A binder for this site on the DUF2442 domain-containing protein from Alphaproteobacteria faces a mixed chemical problem. The surface spans a helix, strands and loops, with nonpolar side chains close to charged ones. Covering the former is generally favorable, while taking water from the latter is costly unless they gain polar partners.

The target sequence: MAELTDAAIDAALERGRLAHAQEPRAAAARYDRGEGLVIVDLENGCVFAFPPRLVAGLDGATADQLAAVRILGRGYGLHWEELDVDLSLPGLMAGRFGPGI

The starting design, a three-helix minibinder of 85 residues: SEEIENKATILRMSFPQLLKAMGMDPRYEDIMMKLGRKMLEDFAKFLEENPGLSEEEIYELKKEYLRKYYELFLKAVAERKKAEQ

In silico complex, binder last:
């Protein structure tokens, strides 16, 4: 594995600044009990939705547990405290729903 | 404050960029997210407790936090791999 360098860290900080300025962020998130979907409203007016069963830590959760979703920070991710699940918004939009174990 | 939250959010978003550059396997994205959340919380708390740091000092602090949480990420990945045996 490559050694972590100051150059890699500096580059990551710059790309983080760009991502903060440019990437879509969540404005709100909820669990729609009727459709069985997590619904995410983006700040740009788009809506993204996904079934919780795609996420290993959410599969099998109760509706009340799923409804407790919160937006992380300034909208970079979603968090379910009781379930200890964090999802990245960019990851979700790229089709990444967390790991399998 | 809002300024502290913005600095912490930028740092938080820099962590995935670093891990991607270092070749992180996407299967460990959940570990990255949890550590990133803790890093953001710790960094923001430190800034609140230490007002008056220069921009240069804050930049160096961001680098120290990225190094620390990268090491924690590697440790967490190693532990998960052992559990998968």
């Amino acid at each position: 594995m490559a050694e972590l360098t100051d150059a890699a860290i500096d580059a990551a900080l710059e790309r983080g600044r760009l991502a903060h300025a440019q990437e879509p962020r969540a404005a709100a998130a909820r669990y729609d009990r009727g459709e069985g979907l997590v619904i995410v409203d983006l700040e740009n007016g788009c809506v993204f939705a996904f079934p919780p069963r795609l996420v290993a830590g959410l599969d099998g959760a109760t509706a009340d547990q799923l409804a407790a979703v919160r937006i992380l920070g300034r909208g970079y991710g979603l968090h379910w405290e009781e379930l200890d699940v964090d999802l990245s918004l960019p990851g979700l939009m790229a089709g990444r729903f967390g790991p399998g174990i | 404050s809002e300024e502290i939250e913005n600095k912490a959010t930028i740092l938080r978003m820099s962590f995935p960029q670093l891990l991607k550059a270092m070749g992180m396997d996407p299967r460990y994205e959940d570990i990255m997210m949890k550590l990133g959340r803790k890093m953001l919380e710790d960094f923001a708390k430190f800034l609140e407790e230490n007002p008056g740091l220069s921009e240069e000092e804050i930049y160096e602090l961001k680098k120290e936090y990225l190094r620390k949480y990268y090491e924690l990420f590697l440790k967490a990945v190693a532990e998960r791999k052992k559990a998968e045996q």

All structures and changes in binding described here are computed, not measured. Each trial makes one edit to the working design, the best binder so far, and is judged against it.

## Trial 1: Leu18

The predicted effect of leucine 18 to valine on binding is negative. In the binder's first helix, leucine nestles among target Leu4, Ala8, Ile9 and Ala12. Valine meets target Leu13 instead, and the binder shifts, losing contacts that include a hydrogen bond to target Arg74. The shorter side chain probably cannot fill this nonpolar patch. Leucine stays.

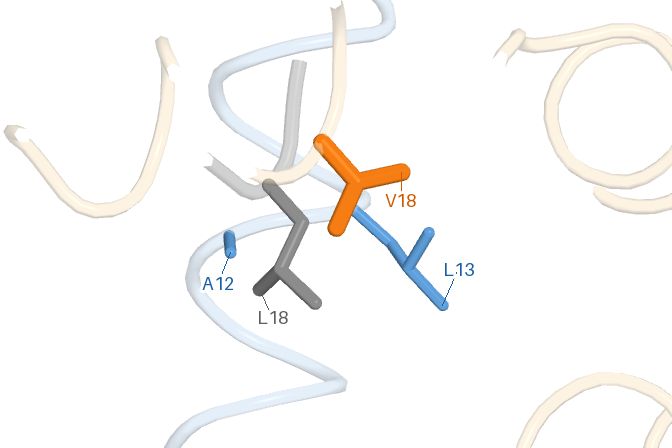
Leucine 18 (gray) to valine (orange) near target Ala12 and Leu13 (blue), with the old binder overlaid on the new pose. Only one of the repeated predictions is pictured each time, with dashes for its possible hydrogen bonds; only those that persist from model to model count as bonds in the text.

## Trial 2: Met13

Following methionine 13 to glycine, the target is expected to be bound about as well as by the working design. Methionine lies against target Ala19 and His20, whereas glycine only grazes target Gly16. Those contacts seem dispensable, but the edit is not kept.

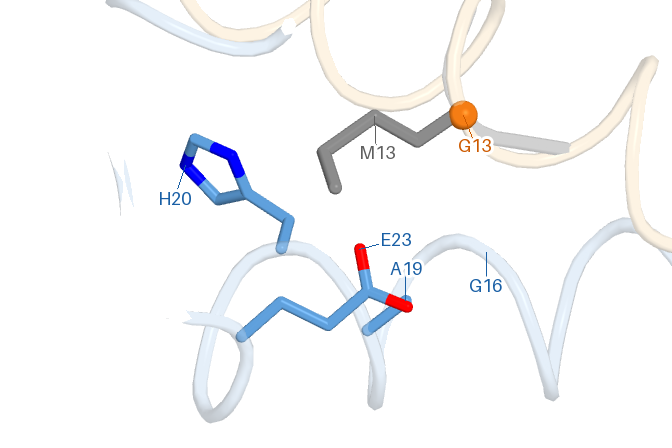
Methionine 13 to glycine, with target Gly16, Ala19, His20 and Glu23.

## Trial 3: Asp30

With aspartate 30 changed to asparagine, modelled affinity stays put. This second-helix position trades contact with target Pro99 for a hydrogen bond to the backbone of target Asp86, apparently an even exchange. Aspartate remains.

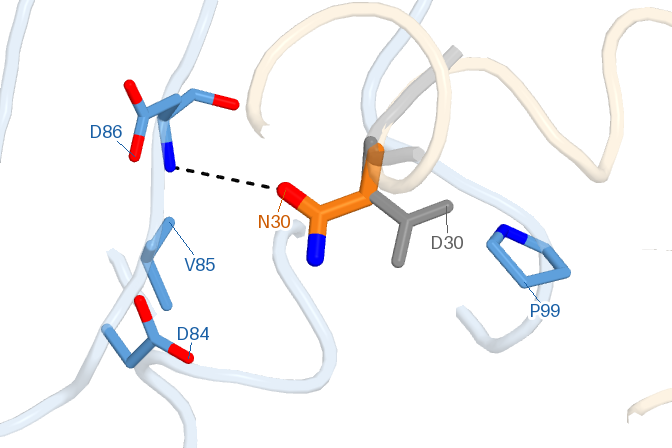
Aspartate 30 to asparagine, near target Asp86 and Pro99.

## Trial 4: Met22

Predicted binding by the methionine 22 to glutamine variant resembles that of the working design. Methionine touches target Ala2 and Leu4. Glutamine reaches only the latter, which loses contact with binder Arg67. A polar chain of similar length seems adequate, but is not adopted.

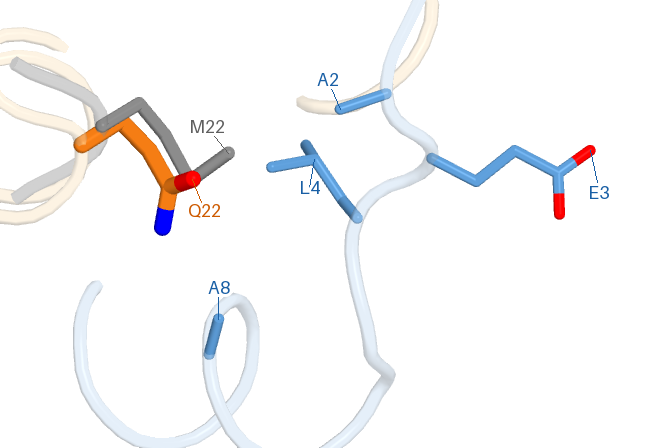
Methionine 22 to glutamine, beside target Ala2 and Leu4.

## Trial 5: Leu40

The sequence containing leucine 40 to glutamate is computed to bind more loosely. Leucine rests against target Tyr76, while glutamate finds no steady partner. The binder shifts, and its Ile10 leaves target Arg17 and His20 for Leu13. A carboxylate may be a poor neighbor for the aromatic ring, and leucine is retained.

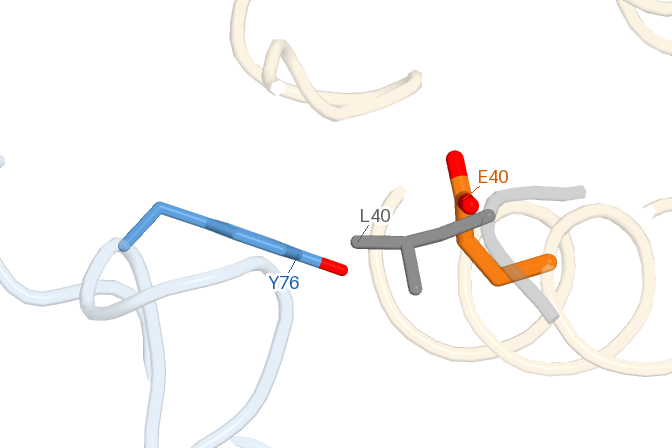
Leucine 40 to glutamate, with target Tyr76.

## Trial 6: Ile10

Consider isoleucine 10 to glutamine. It leaves predicted binding essentially unchanged. Isoleucine contacts target Arg17 and His20, and glutamine keeps only the histidine, suggesting that a branched hydrocarbon is optional here. The working design keeps isoleucine.

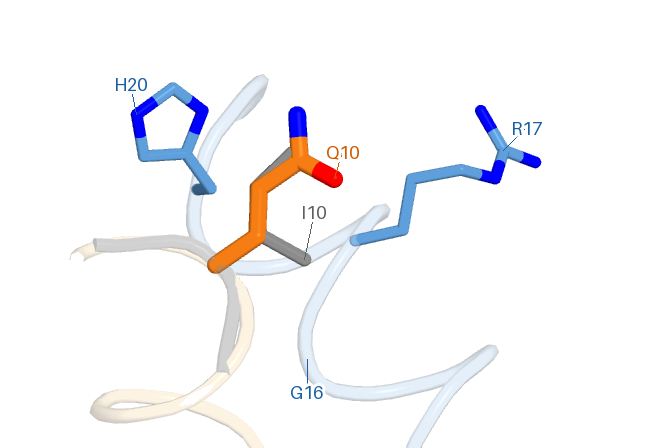
Isoleucine 10 to glutamine, near target Gly16, Arg17 and His20.

## Trial 7: Ser14

The computed effect of serine 14 to phenylalanine on binding is negative. Serine hydrogen-bonds to the backbone of target Ala12 and touches Leu13. Phenylalanine spreads over target Leu13, Gly16 and Arg17 but cannot make that bond, and binder Ile10 and Lys62 lose contacts. Both the missing hydroxyl and the added bulk may matter. Serine stays.

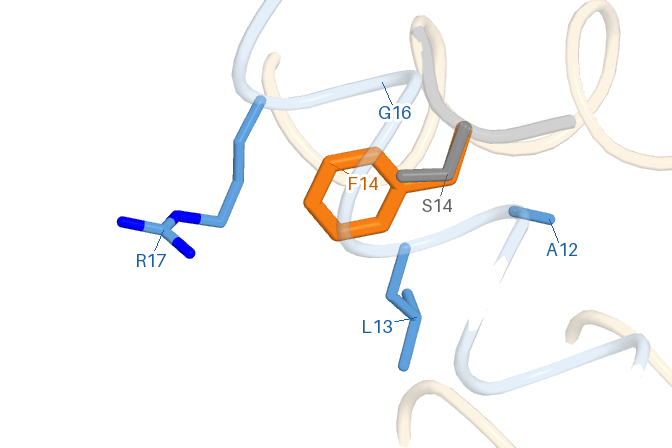
Serine 14 to phenylalanine, with target Ala12, Leu13, Gly16 and Arg17.

## Trial 8: Met22

After methionine 22 to glutamate, the target is predicted to be held about as well as before. Like glutamine, glutamate keeps target Leu4 and loses Ala2, while binder Arg67 now hydrogen-bonds to that leucine's backbone. Even a charge appears tolerable, perhaps because it can face water. Methionine remains.

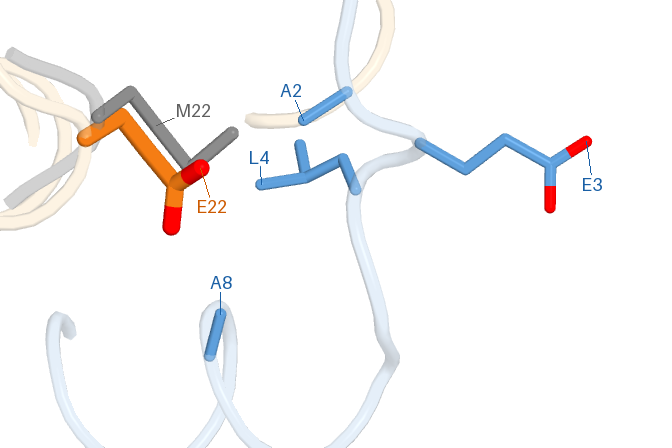
Methionine 22 to glutamate, beside target Ala2 and Leu4.

## Trial 9: Asn6

With asparagine 6 changed to aspartate, affinity is expected to hold steady. A hydrogen bond to target Arg74 becomes a salt bridge, whose added attraction may be offset by the cost of dehydrating the charges. The edit is set aside.

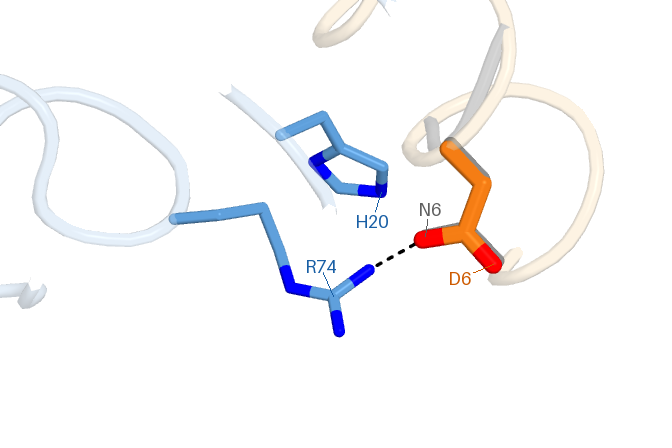
Asparagine 6 to aspartate, with target His20 and Arg74.

## Trial 10: Lys63

Predicted binding by the lysine 63 to valine variant trails that of the working design by a wide margin. From the third helix, lysine forms salt bridges with target Asp6 and Asp10 and leans on Ile9. Valine lacks both the charge and the reach, a likely cause, although the variant cannot be placed reliably on the target and its contacts are unknown. Lysine stays.

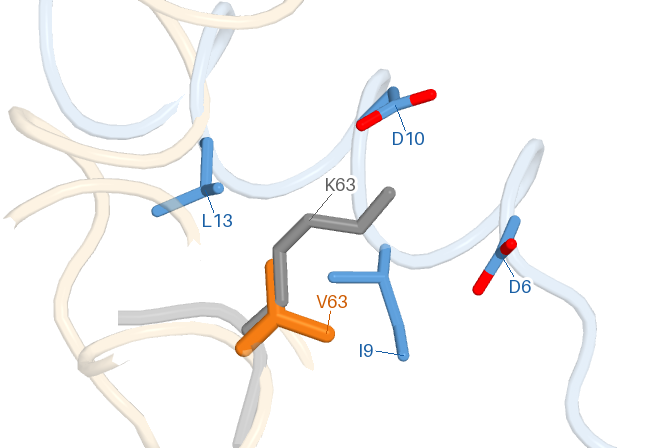
Lysine 63 to valine, overlaid on the earlier pose, with target Asp6, Ile9, Asp10 and Leu13.

## Trial 11: Arg67

The sequence containing arginine 67 to methionine binds with much the same modelled tightness. Methionine preserves the contacts with target Leu4 and Ile9 but gives up the salt bridge to Asp6. This charge seems to matter much less than that of binder Lys63. Arginine is retained.

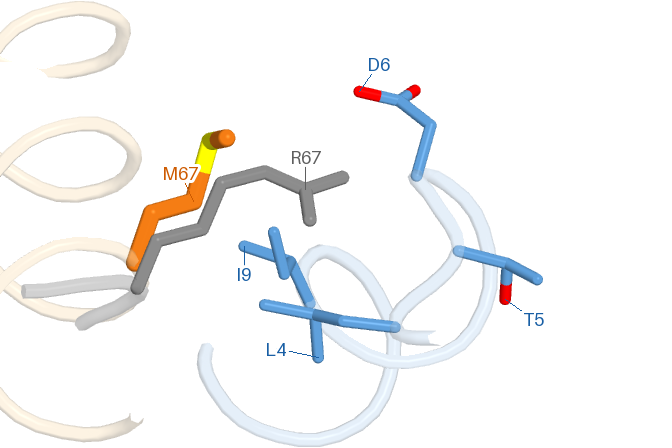
Arginine 67 to methionine, near target Leu4, Asp6 and Ile9.

## Trial 12: Leu74

Now take leucine 74 to lysine. It helps predicted binding. Both side chains touch target Met1, so the contacts do not explain the gain. Lys74 enters the working design.

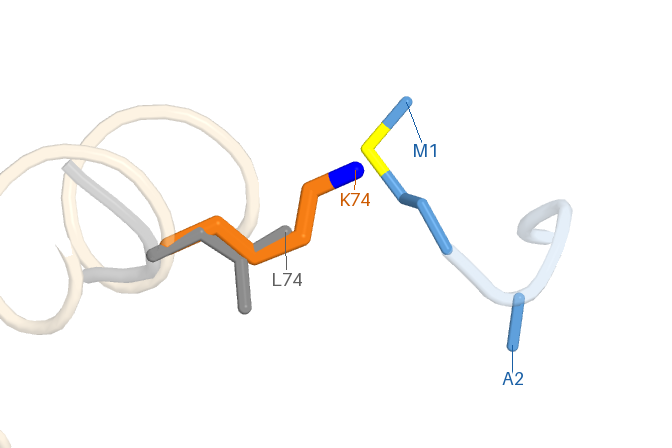
Leucine 74 to lysine, with target Met1 and Ala2.

## Trial 13: Lys74

The predicted effect of lysine 74 to tryptophan is neutral. Tryptophan also touches target Met1, while binder Pro16 and Leu18 pick up target Tyr76 and Ile9, respectively. Since an uncharged ring does as well, positive charge is probably not required here. Lysine is carried forward.

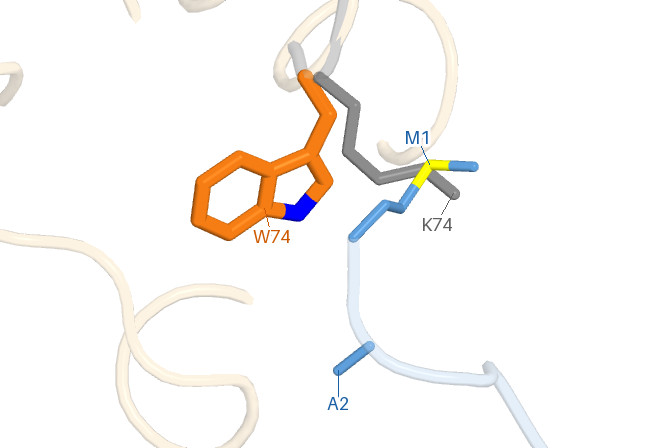
Lysine 74 to tryptophan, with target Met1 and Ala2.

## Trial 14: Leu40

Following leucine 40 to tyrosine, the target is expected to be bound about equally well. In the current working design, leucine only brushes target Gly73, and tyrosine makes fuller contact with it. This position seems to accept an uncharged ring more readily than the earlier carboxylate. Leucine stays.

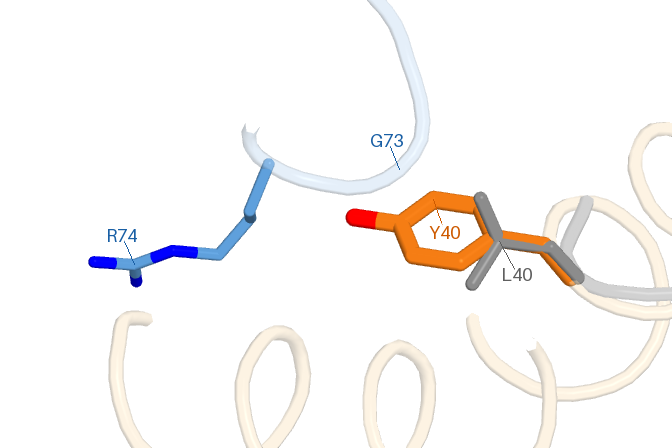
Leucine 40 to tyrosine, near target Gly73 and Arg74.

## Trial 15: Glu71

With glutamate 71 changed to proline, predicted affinity increases. Neither residue contacts the target steadily, though binder Pro16 gains contact with target Tyr76. Proline tends to bend or interrupt helices, so it may act indirectly by reshaping the third, but the contacts leave the cause unclear. Pro71 is kept.

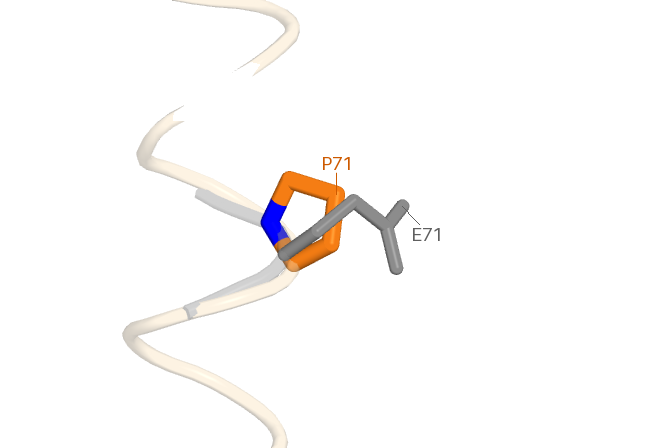
Glutamate 71 to proline, with no target residue close enough to show.

## Trial 16: Glu29

Computed binding by the glutamate 29 to glutamine variant falls far behind that of the working design. Glutamate hydrogen-bonds to target Ser88 and forms a salt bridge with Arg96. Glutamine manages only a hydrogen bond to that arginine, and binder Pro16 and Met33 lose target Tyr76. Because the side chains are nearly equal in size, charge is the likely difference. Glutamate remains.

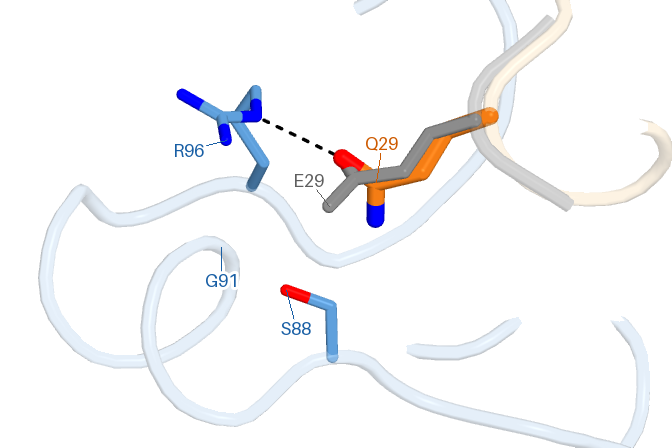
Glutamate 29 to glutamine, with target Ser88, Gly91 and Arg96.

## Trial 17: Ser14

The sequence containing serine 14 to glycine is predicted to bind more loosely. Glycine merely skims target Ala12 and Gly16, losing serine's backbone hydrogen bond and its contact with target Leu13. Larger and smaller replacements both fare worse, which points to the hydroxyl, although glycine may also destabilize the helix. Serine stays.

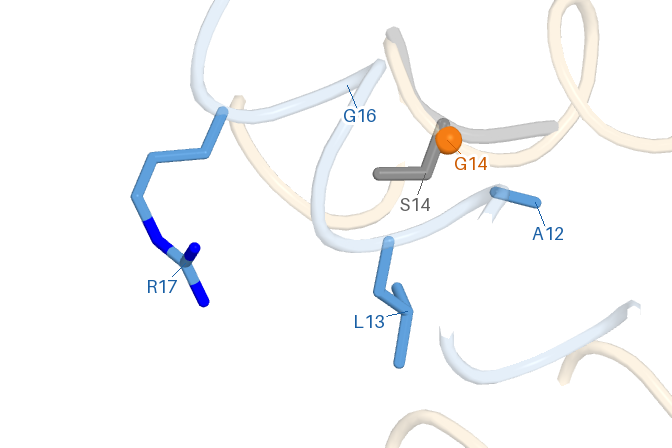
Serine 14 to glycine, near target Ala12, Leu13 and Gly16.

## Trial 18: Arg12

Consider arginine 12 to methionine. It improves predicted binding. Arginine lies against target Tyr76, whereas methionine reaches both that ring and target Leu72, and binder Thr9 gains contact with target Gly73. A flexible, uncharged chain plausibly suits these largely nonpolar strand residues better. Met12 is adopted.

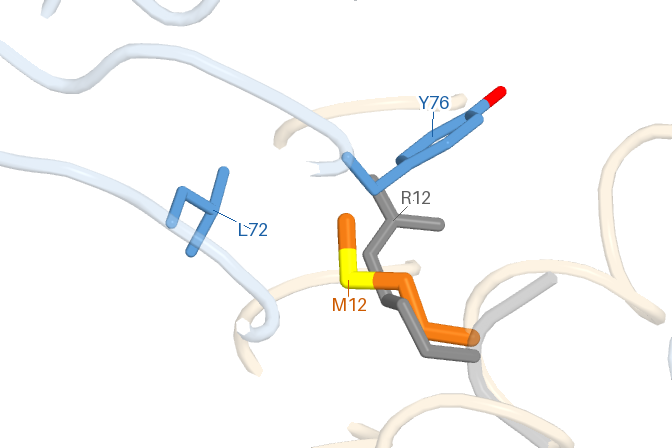
Arginine 12 to methionine, with target Leu72 and Tyr76.

## What the target favors

The best design combines leucine 74 to lysine, glutamate 71 to proline and arginine 12 to methionine. It is predicted to bind far better than the starting design, and its interface is modelled with confidence.

Its sequence: SEEIENKATILMMSFPQLLKAMGMDPRYEDIMMKLGRKMLEDFAKFLEENPGLSEEEIYELKKEYLRKYYPLFKKAVAERKKAEQ

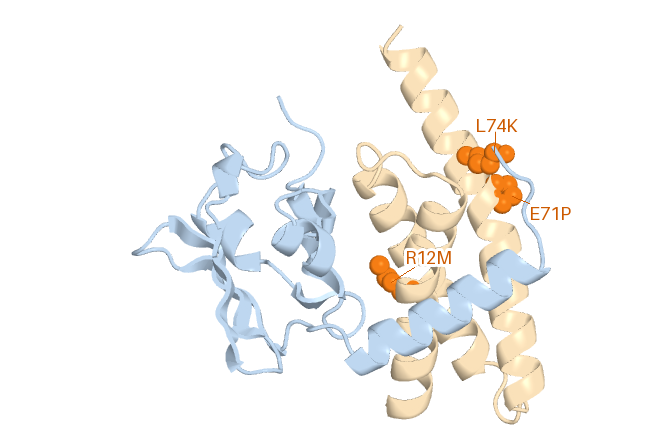
The final complex, with the target pale blue, the binder pale orange and the changed side chains as orange spheres.

The predictions most strongly favor well-placed charges: a long, positive side chain at binder position 63 for target Asp6 and Asp10, and a carboxylate at 29 for target Ser88 and Arg96. They also favor serine at 14 to bond with the target backbone, leucine at 18 to fill the nonpolar patch, and methionine at 12 to cover target Leu72 and Tyr76. Binder Met33 and Arg37 engage the target's strands but are untested.

Proline at binder position 71 and lysine or tryptophan at 74 are favored for unclear reasons, while positions 6, 10, 13, 22, 30 and 67 tolerate the individual edits tried. The predictions argue against removing the charge at 29 or 63, shortening Leu18, replacing Ser14 with a bulky ring or glycine, and placing a carboxylate at 40.